Interviewer: A lone cysteine sits in a helix of this binding site. What protein does it belong to?

Designer: An XRE family transcriptional regulator from Hymenobacter, our nanobody's target. All structures and binding outcomes here are computed predictions, and experiments might show otherwise.

Interviewer: The target sequence is: MPQVCIYPKDAARLTGTQYTTGKCLLQRIRTKLGKPVRAYVSVAEFCAFTGLPVAEVSAALNGPTGGPDPAR

The starting nanobody, numbered sequentially rather than by an antibody scheme, is: EVQLLESGGGEVQPGGSLRLSCAASGFTFSDYNVSWYRQAPGKQREWVSTILSDGITVYAESVKGRFTISRDNAKNTLYLQMSSLRAEDTAVYYCAKIDYRLRGRRLLRRGKIYWGQGTLVTVKP

A model of the two together, with the target as the first chain:
């Protein structure tokens, strides 16, 4: 099942930051969008706020399914 | 080279409307998310809205319902239709294209931001 929401681990990984930094980023996104503190943040919302490309974020979340990347 | 050229700014009365345009060149426009940002005097530049390459739009709460972002991929042009303008909307508006940078074999990294020169919107008292 493809991942459609961004969690603190994802935010940290995608931005190259620590978990707490990623968690804070998501809260800033919720605040800017007027969402409740526990609301999900979608891939589209994350990309719109951070400027990261949707295709690359989606690939990073869904491409390496089941474990580490093989030798490509 | 990436170029972003904003136009359409000007003076308007509260409650008025204005349409901003951004002419883009130097990249495959239809492949990228493109955004509007703004910077009020004495404040940091803040995100306003983004339209994704697939057409999905996202807005900051402060402008949702009043601003409409759109794109015309055939003309390589980004638009921002602003209505119900308020004094707090006074700012220089910037068109932005955000790319990513791979550093070695790293996954995704926050990319370089390409900015236009900006266009001033003034909402008169």
């Amino acid at each position: 099942m493809p991942q459609v929401c961004i969690y603190p681990k994802d935010a940290a990984r995608l931005t190259g930051t620590q978990y707490t930094t990623g968690k804070c980023l998501l809260q800033r996104i919720r605040t800017k969008l007027g969402k409740p503190v526990r609301a999900y943040v979608s891939v589209a919302e994350f990309c719109a706020f951070t400027g990261l490309p949707v295709a690359e974020v989606s690939a990073a979340l869904n491409g390496p399914t089941g474990g580490p990347d093989p030798a490509r | 080279e990436v170029q972003l050229l904003e136009s359409g700014g000007g003076e308007v009365q509260p409650g008025g409307s204005l349409r901003l345009s951004c002419a883009a060149s130097g990249f495959t426009f239809s492949d990228y998310n493109v955004s509007w940002y703004r910077q009020a005097p004495g404040k940091q530049r803040e995100w306003v809205s983004t339209i994704l390459s697939d057409g999905i739009t996202v807005y900051a709460e402060s402008v949702k319902g009043r601003f409409t972002i759109s794109r015309d991929n055939a003309k390589n042009t980004l638009y921002l239709q602003m209505s119900s303008l308020r004094a707090e909307d006074t700012a220089v508006y910037y068109c932005a294209k955000i790319d990513y940078r791979l550093r070695g074999r790293r996954l995704l990294r926050r990319g370089k931001i390409y900015w236009g020169q900006g266009t001033l919107v003034t909402v008169k008292p």

Take I98S with Y100N in the binder's CDR3 loop. I98 rests on target G51, while Y100 lies against target P53 and hydrogen-bonds to E56. What is the predicted effect?

Designer: Improvement, so this mutant becomes the baseline. S98 only grazes G51, and N100 hydrogen-bonds to the backbone of target T50. Binder R101 gains a salt bridge to E56, and binder I56 and L102 meet target A44 and L14 respectively. The loop may settle better, though neither edit can be credited alone.

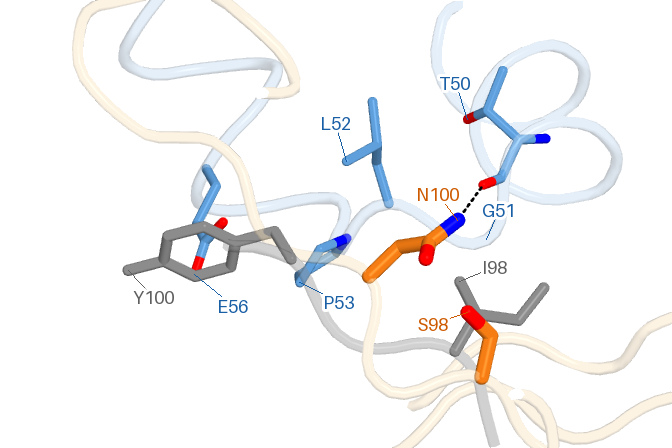
I98S and Y100N near target T50, G51, P53 and E56, with old side chains gray, new ones orange and target residues blue. Only one of the repeated predictions is pictured each time, with dashes for its possible hydrogen bonds; some don't hold up in repeat predictions, and the text doesn't count them.

Interviewer: Consider L52R with R101G. Binder L52, in CDR2, contacts target A44, A48 and V54, and R101 pairs with target E56. Is binding raised, lowered or preserved?

Designer: Sharply lowered, in the prediction, with no reliable placement of the binder. Putting charge on a nonpolar patch and removing a salt bridge could both contribute.

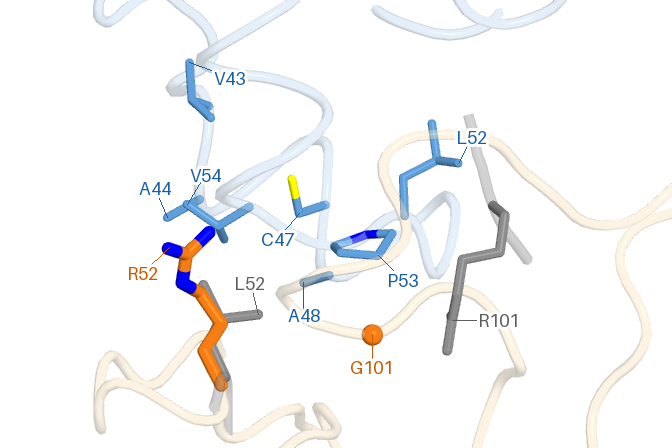
L52R and R101G, laid onto the baseline's pose, near target A44, A48, P53 and V54.

Interviewer: In CDR2, Y59 brushes target L33. In CDR3, L102 nestles among target L14, L52, E56 and V57. True or false: Y59N with L102I boosts affinity.

Designer: False; predicted affinity stays level, and the baseline stands. Both positions keep their contacts, although binder R105 leaves target A60. Isoleucine presumably supplies similar nonpolar bulk.

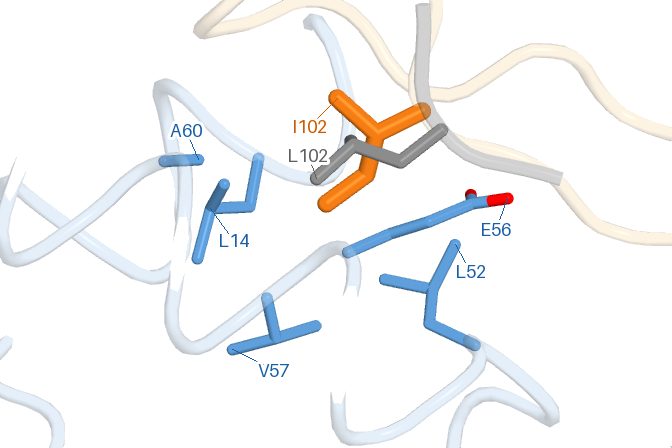
L102I among target L14, L52, E56 and V57.

Interviewer: V58, in CDR2, lies against target E45 and A48. Would V58I hurt binding?

Designer: No, the prediction shows no real effect, so valine stays. Isoleucine keeps both contacts and adds target A44. It branches close to the backbone, as valine does, which may preserve the fit.

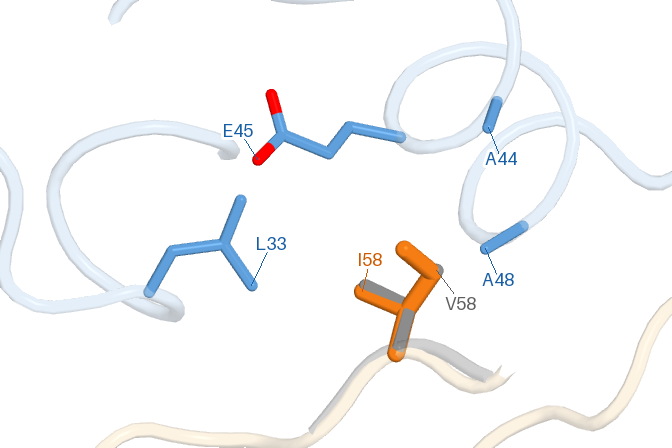
V58I beside target A44, E45 and A48.

Interviewer: R105, in CDR3, touches target A60 and hydrogen-bonds to T65 and the A59 backbone. Does R105G strengthen or weaken the complex?

Designer: It strengthens the modelled complex and joins the baseline. Glycine merely skims target R13, L14 and A60, and binder L102 loses target L14, so contacts don't explain the gain. Perhaps glycine lets the loop relax.

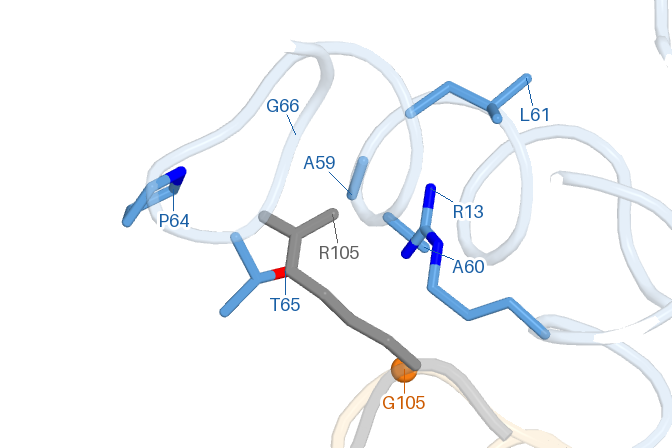
R105G near target R13, A59, A60 and T65.

Interviewer: Now Y59V, R101Y and G105V together. Y59 and G105 touch the target only lightly, while R101 lies on target P53 and pairs with E56. Is this an upgrade?

Designer: No, it's a large predicted downgrade. V59 has no stable contact, Y101 only grazes target L52, P53 and E56, and V105 meets target A60. Binder E46 also loses its salt bridge to target K32. Looser contact with E56 may matter, but the edits aren't separated.

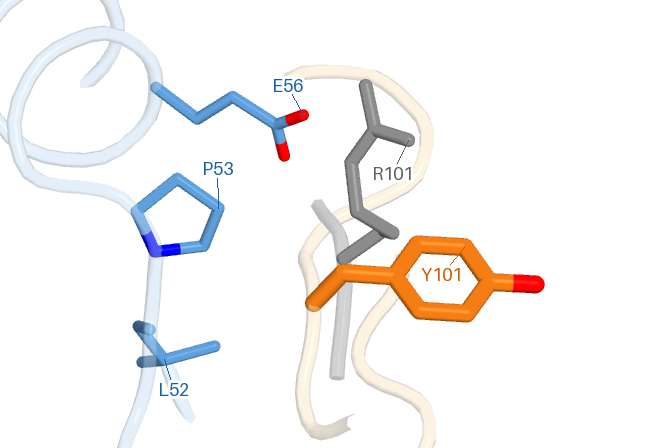
R101Y beside target L52, P53 and E56.

Interviewer: In CDR2, D54 brushes target V54, and V58 rests on target E45 and A48. Sum up D54L with V58L.

Designer: A steep predicted decline. Position 54 remains peripheral, while L58 keeps E45 but loses A48. Binder L102 regains target L14, but binder L52 leaves the target's cysteine, C47, and the bridge to target K32 breaks. CDR2 may sit less snugly against the helix.

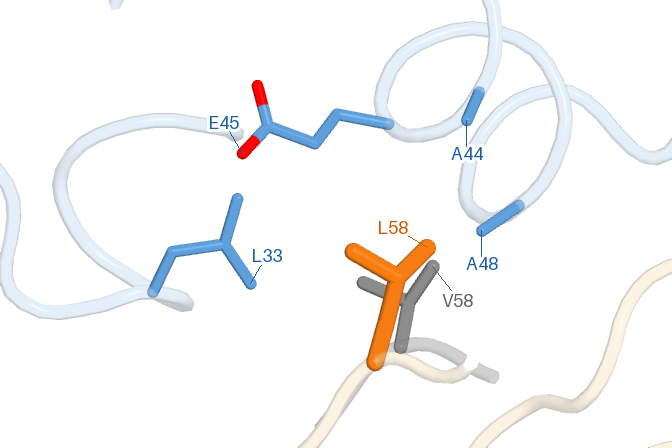
V58L near target L33, A44, E45 and A48.

Interviewer: Consider S98K, where serine just reaches target T50 and G51. Does it raise, lower or preserve binding?

Designer: It's predicted to preserve it, so the baseline keeps serine. Lysine presses on G51 and hydrogen-bonds to the target's F49 backbone, and binder L102 regains target L14. The cost of immobilizing a flexible side chain may offset those contacts.

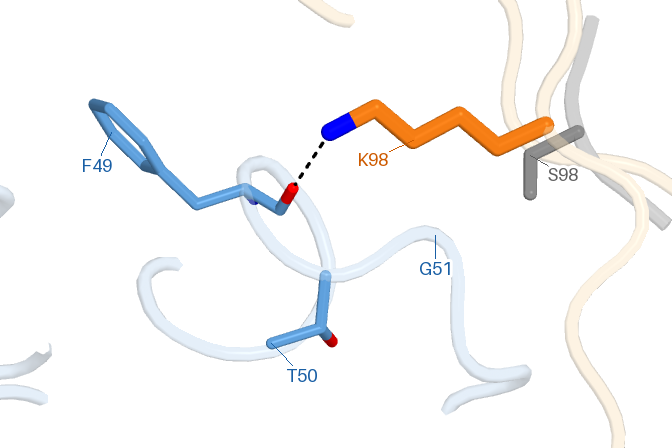
S98K beside target F49, T50 and G51.

Interviewer: D54 and G105 make glancing contacts, and R101 holds target P53 and E56. True or false: D54S, R101Y and G105E together boost affinity.

Designer: False; expected affinity drops sharply. No dependable bound structure emerges, so contacts can't explain it. Both mutants carrying R101Y fare badly, but both also replace G105, and either change could be responsible.

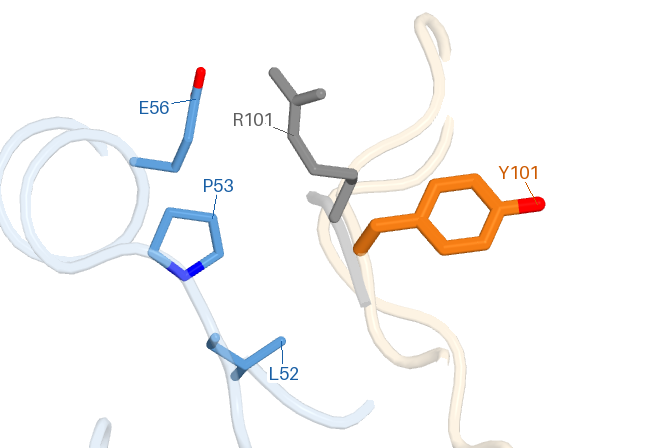
R101Y with target L52, P53 and E56.

Interviewer: N33, in CDR1, hydrogen-bonds to the backbone of target L52. Would N33V hurt?

Designer: Yes, it's predicted to hurt. Valine only brushes target C47, G51 and L52, and the bridge to target K32 goes. Its side chain cannot hydrogen-bond, which probably leaves that backbone group without a partner.

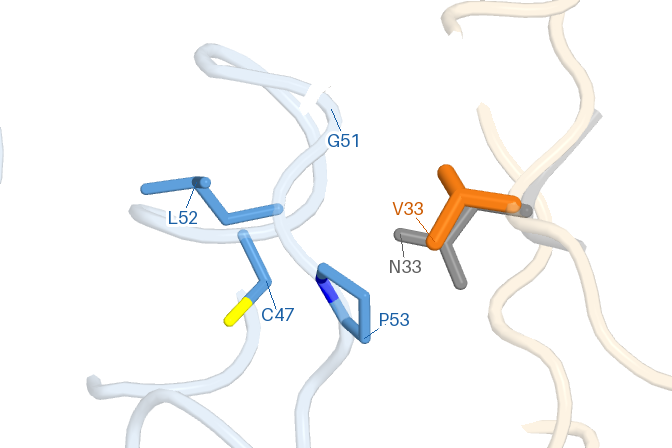
N33V near target C47, G51 and L52.

Interviewer: Does N33Y, replacing that same backbone-bonded asparagine, strengthen or weaken the complex?

Designer: It greatly weakens the predicted complex, and the binder finds no convincing position. Tyrosine can hydrogen-bond, but is probably too long to do so where asparagine does.

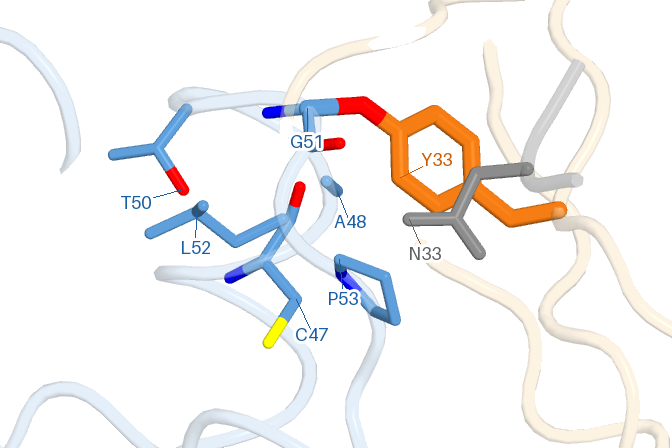
N33Y near target C47, A48, G51 and L52.

Interviewer: L102 contacts target L52, E56 and V57, and its backbone hydrogen-bonds to E56. Is L102M an upgrade?

Designer: No, a computed downgrade. Methionine keeps those neighbours and adds target P53, while binder L107 reaches target L52. However, E56 loses both that hydrogen bond and its bridge with binder R101. The longer side chain may nudge the loop out of alignment.

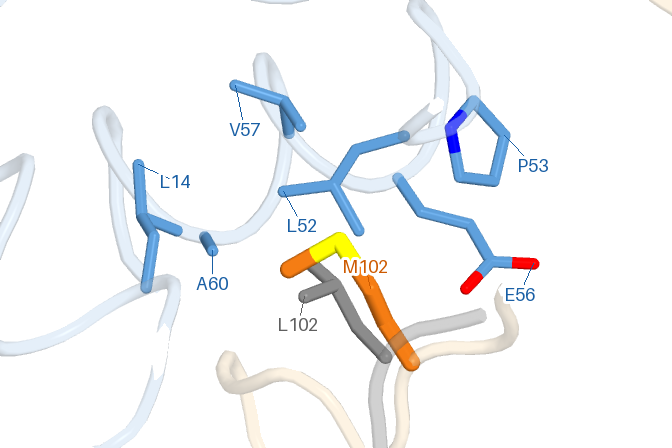
L102M among target L52, P53, E56 and V57.

Interviewer: Take D31S, V34M and S98D. The two CDR1 residues make no lasting target contact, and S98 skims target T50 and G51. A verdict on the prediction?

Designer: Decline. S31 and M34 stay off the target, D98 rests on G51, and binder L102 regains target L14, none of which explains it. Aspartate may be repelled by nearby backbone oxygens, or methionine may disturb the nanobody's interior.

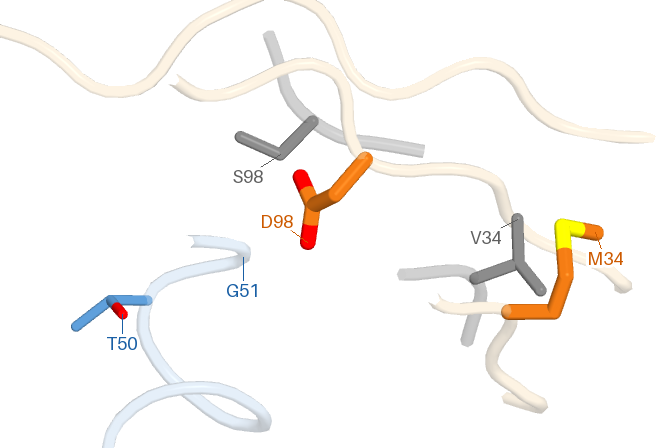
S98D and V34M with target T50 and G51.

Interviewer: Consider V58L alone, replacing the valine against target E45 and A48. Is binding raised, lowered or preserved?

Designer: Predicted binding falls steeply, even without D54L. Leucine touches target A44 and E45 but loses A48. Binder L52 leaves target C47, and binder E46 and E61 lose their bonds to target K32. Since isoleucine is tolerated, branching probably matters more than size.

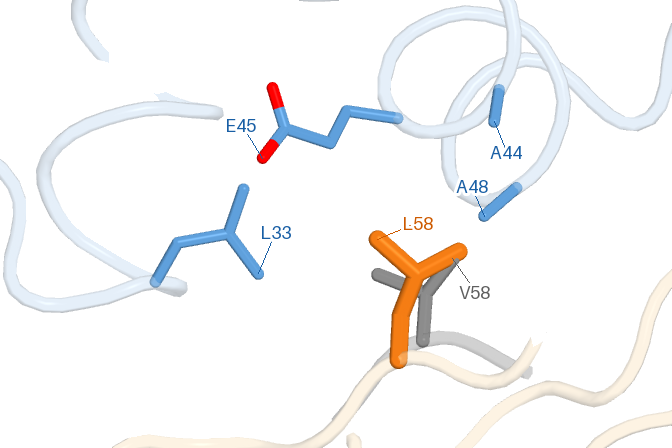
V58L beside target A44, E45 and A48.

Interviewer: Back to L102, set against target L52, E56 and V57. True or false: L102Y boosts affinity.

Designer: False; computed affinity goes far down, with no trustworthy bound arrangement. A large ring with a polar tip probably overfills a space that suits leucine or isoleucine.

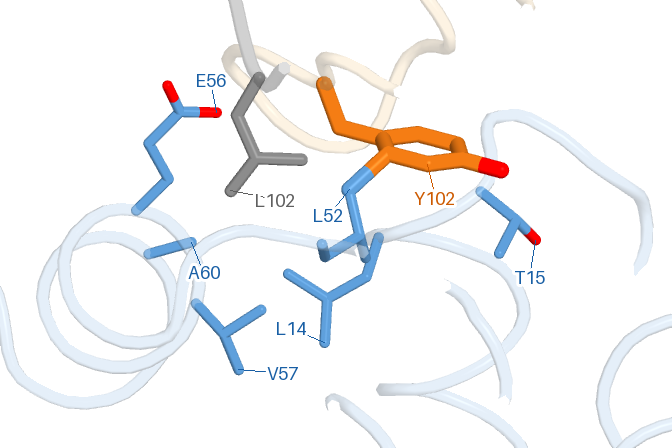
L102Y among target L14, L52, E56 and V57.

Interviewer: D31 has no regular target partner, S98 grazes target T50 and G51, and R101 contacts target P53 and E56. Would D31S, S98K and R101H together hurt?

Designer: No, they're predicted to help, and all three enter the baseline. S31 stays clear, K98 meets G51 and bonds to the target's F49 backbone, and H101 lies against E56 and hydrogen-bonds to it. The bridge to target K32 is lost. S98K alone is neutral, so compact histidine may be helping, but so might the combination.

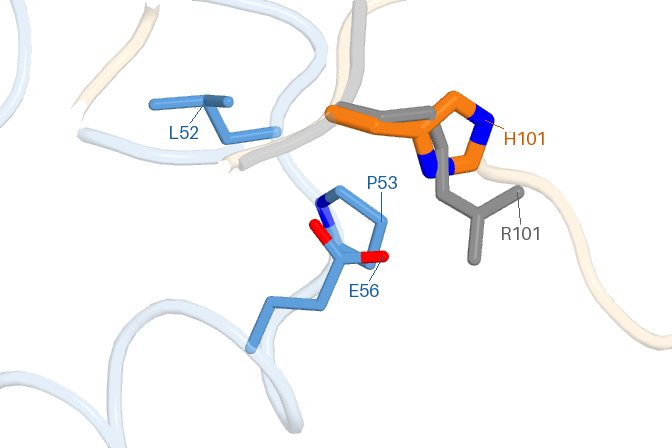
R101H beside target L52, P53 and E56.

Interviewer: G104, in CDR3, lightly touches target D69. Does G104A strengthen or weaken the complex?

Designer: Neither, as modelled, so glycine stays. Alanine makes no consistent contact, although binder E46 regains its bridge to target K32. The added methyl probably has little to press against.

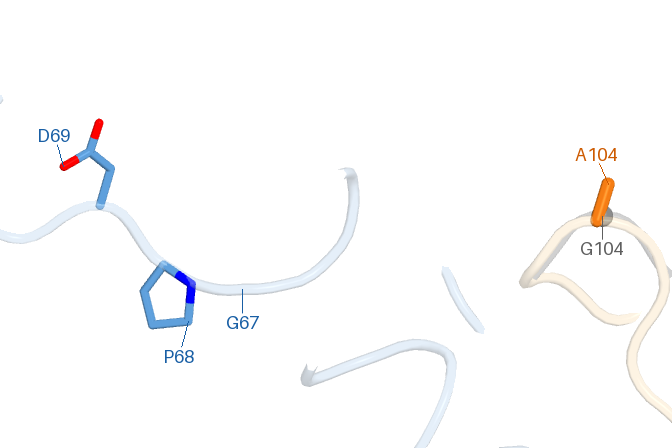
G104A near target G67, P68 and D69.

Interviewer: N33 still bonds to the backbone of target L52. Is N33Y an upgrade on this baseline?

Designer: No, it's a major predicted downgrade. Tyrosine spreads over target C47, G51, L52 and P53 and bonds to the V54 backbone instead. Binder L52 loses target C47, and binder V58 loses target E45. The ring seems to gain contacts by displacing CDR2.

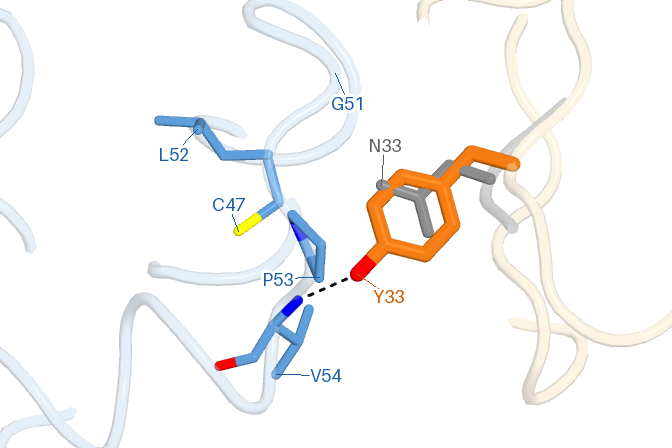
N33Y among target C47, G51, L52, P53 and V54.

Interviewer: Which design comes out best overall?

Designer: The one carrying D31S, I98K, Y100N, R101H and R105G. It is predicted to bind far better than the start, with moderate confidence in its interface. Its sequence is: EVQLLESGGGEVQPGGSLRLSCAASGFTFSSYNVSWYRQAPGKQREWVSTILSDGITVYAESVKGRFTISRDNAKNTLYLQMSSLRAEDTAVYYCAKKDNHLRGGRLLRRGKIYWGQGTLVTVKP

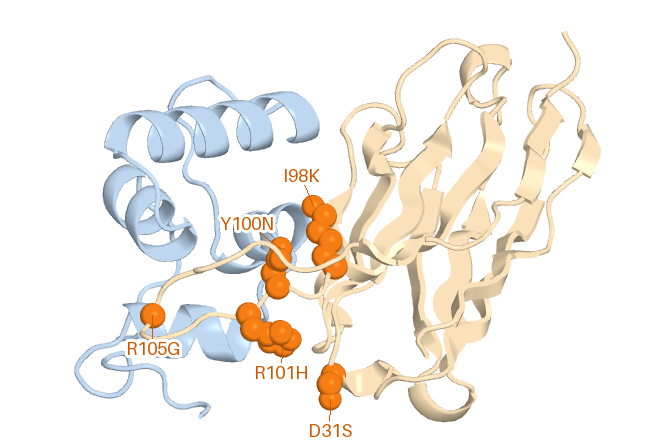
The final complex, with the target pale blue, the binder pale orange and side chains that differ from the start as orange spheres.

Interviewer: What does this target want from a binder?

Designer: The predictions favor closely fitting nonpolar side chains on two patches. The target helix bearing A44, C47 and A48 takes binder L52, I56 and valine or isoleucine at 58. The patch around target L14, L52 and V57 takes leucine or isoleucine at 102.

They also favor polar partners for the target backbone from A48 to L52, supplied by binder N33, T50, K98 and N100, and a hydrogen-bond donor at 101, histidine or arginine, for target E56. Glycine suits binder position 105. Framework W47 and E61 and CDR3 residues R103, R106 and L107 add contacts, though no edit tests them.

They disfavor leucine at 58, valine or tyrosine at 33, and methionine or tyrosine at 102. Arginine at binder 52 and glycine or tyrosine at 101 are suspect, but appear only alongside other edits. Overall, the predictions favor matching shape and well-placed hydrogen bonds over simply touching more of the target.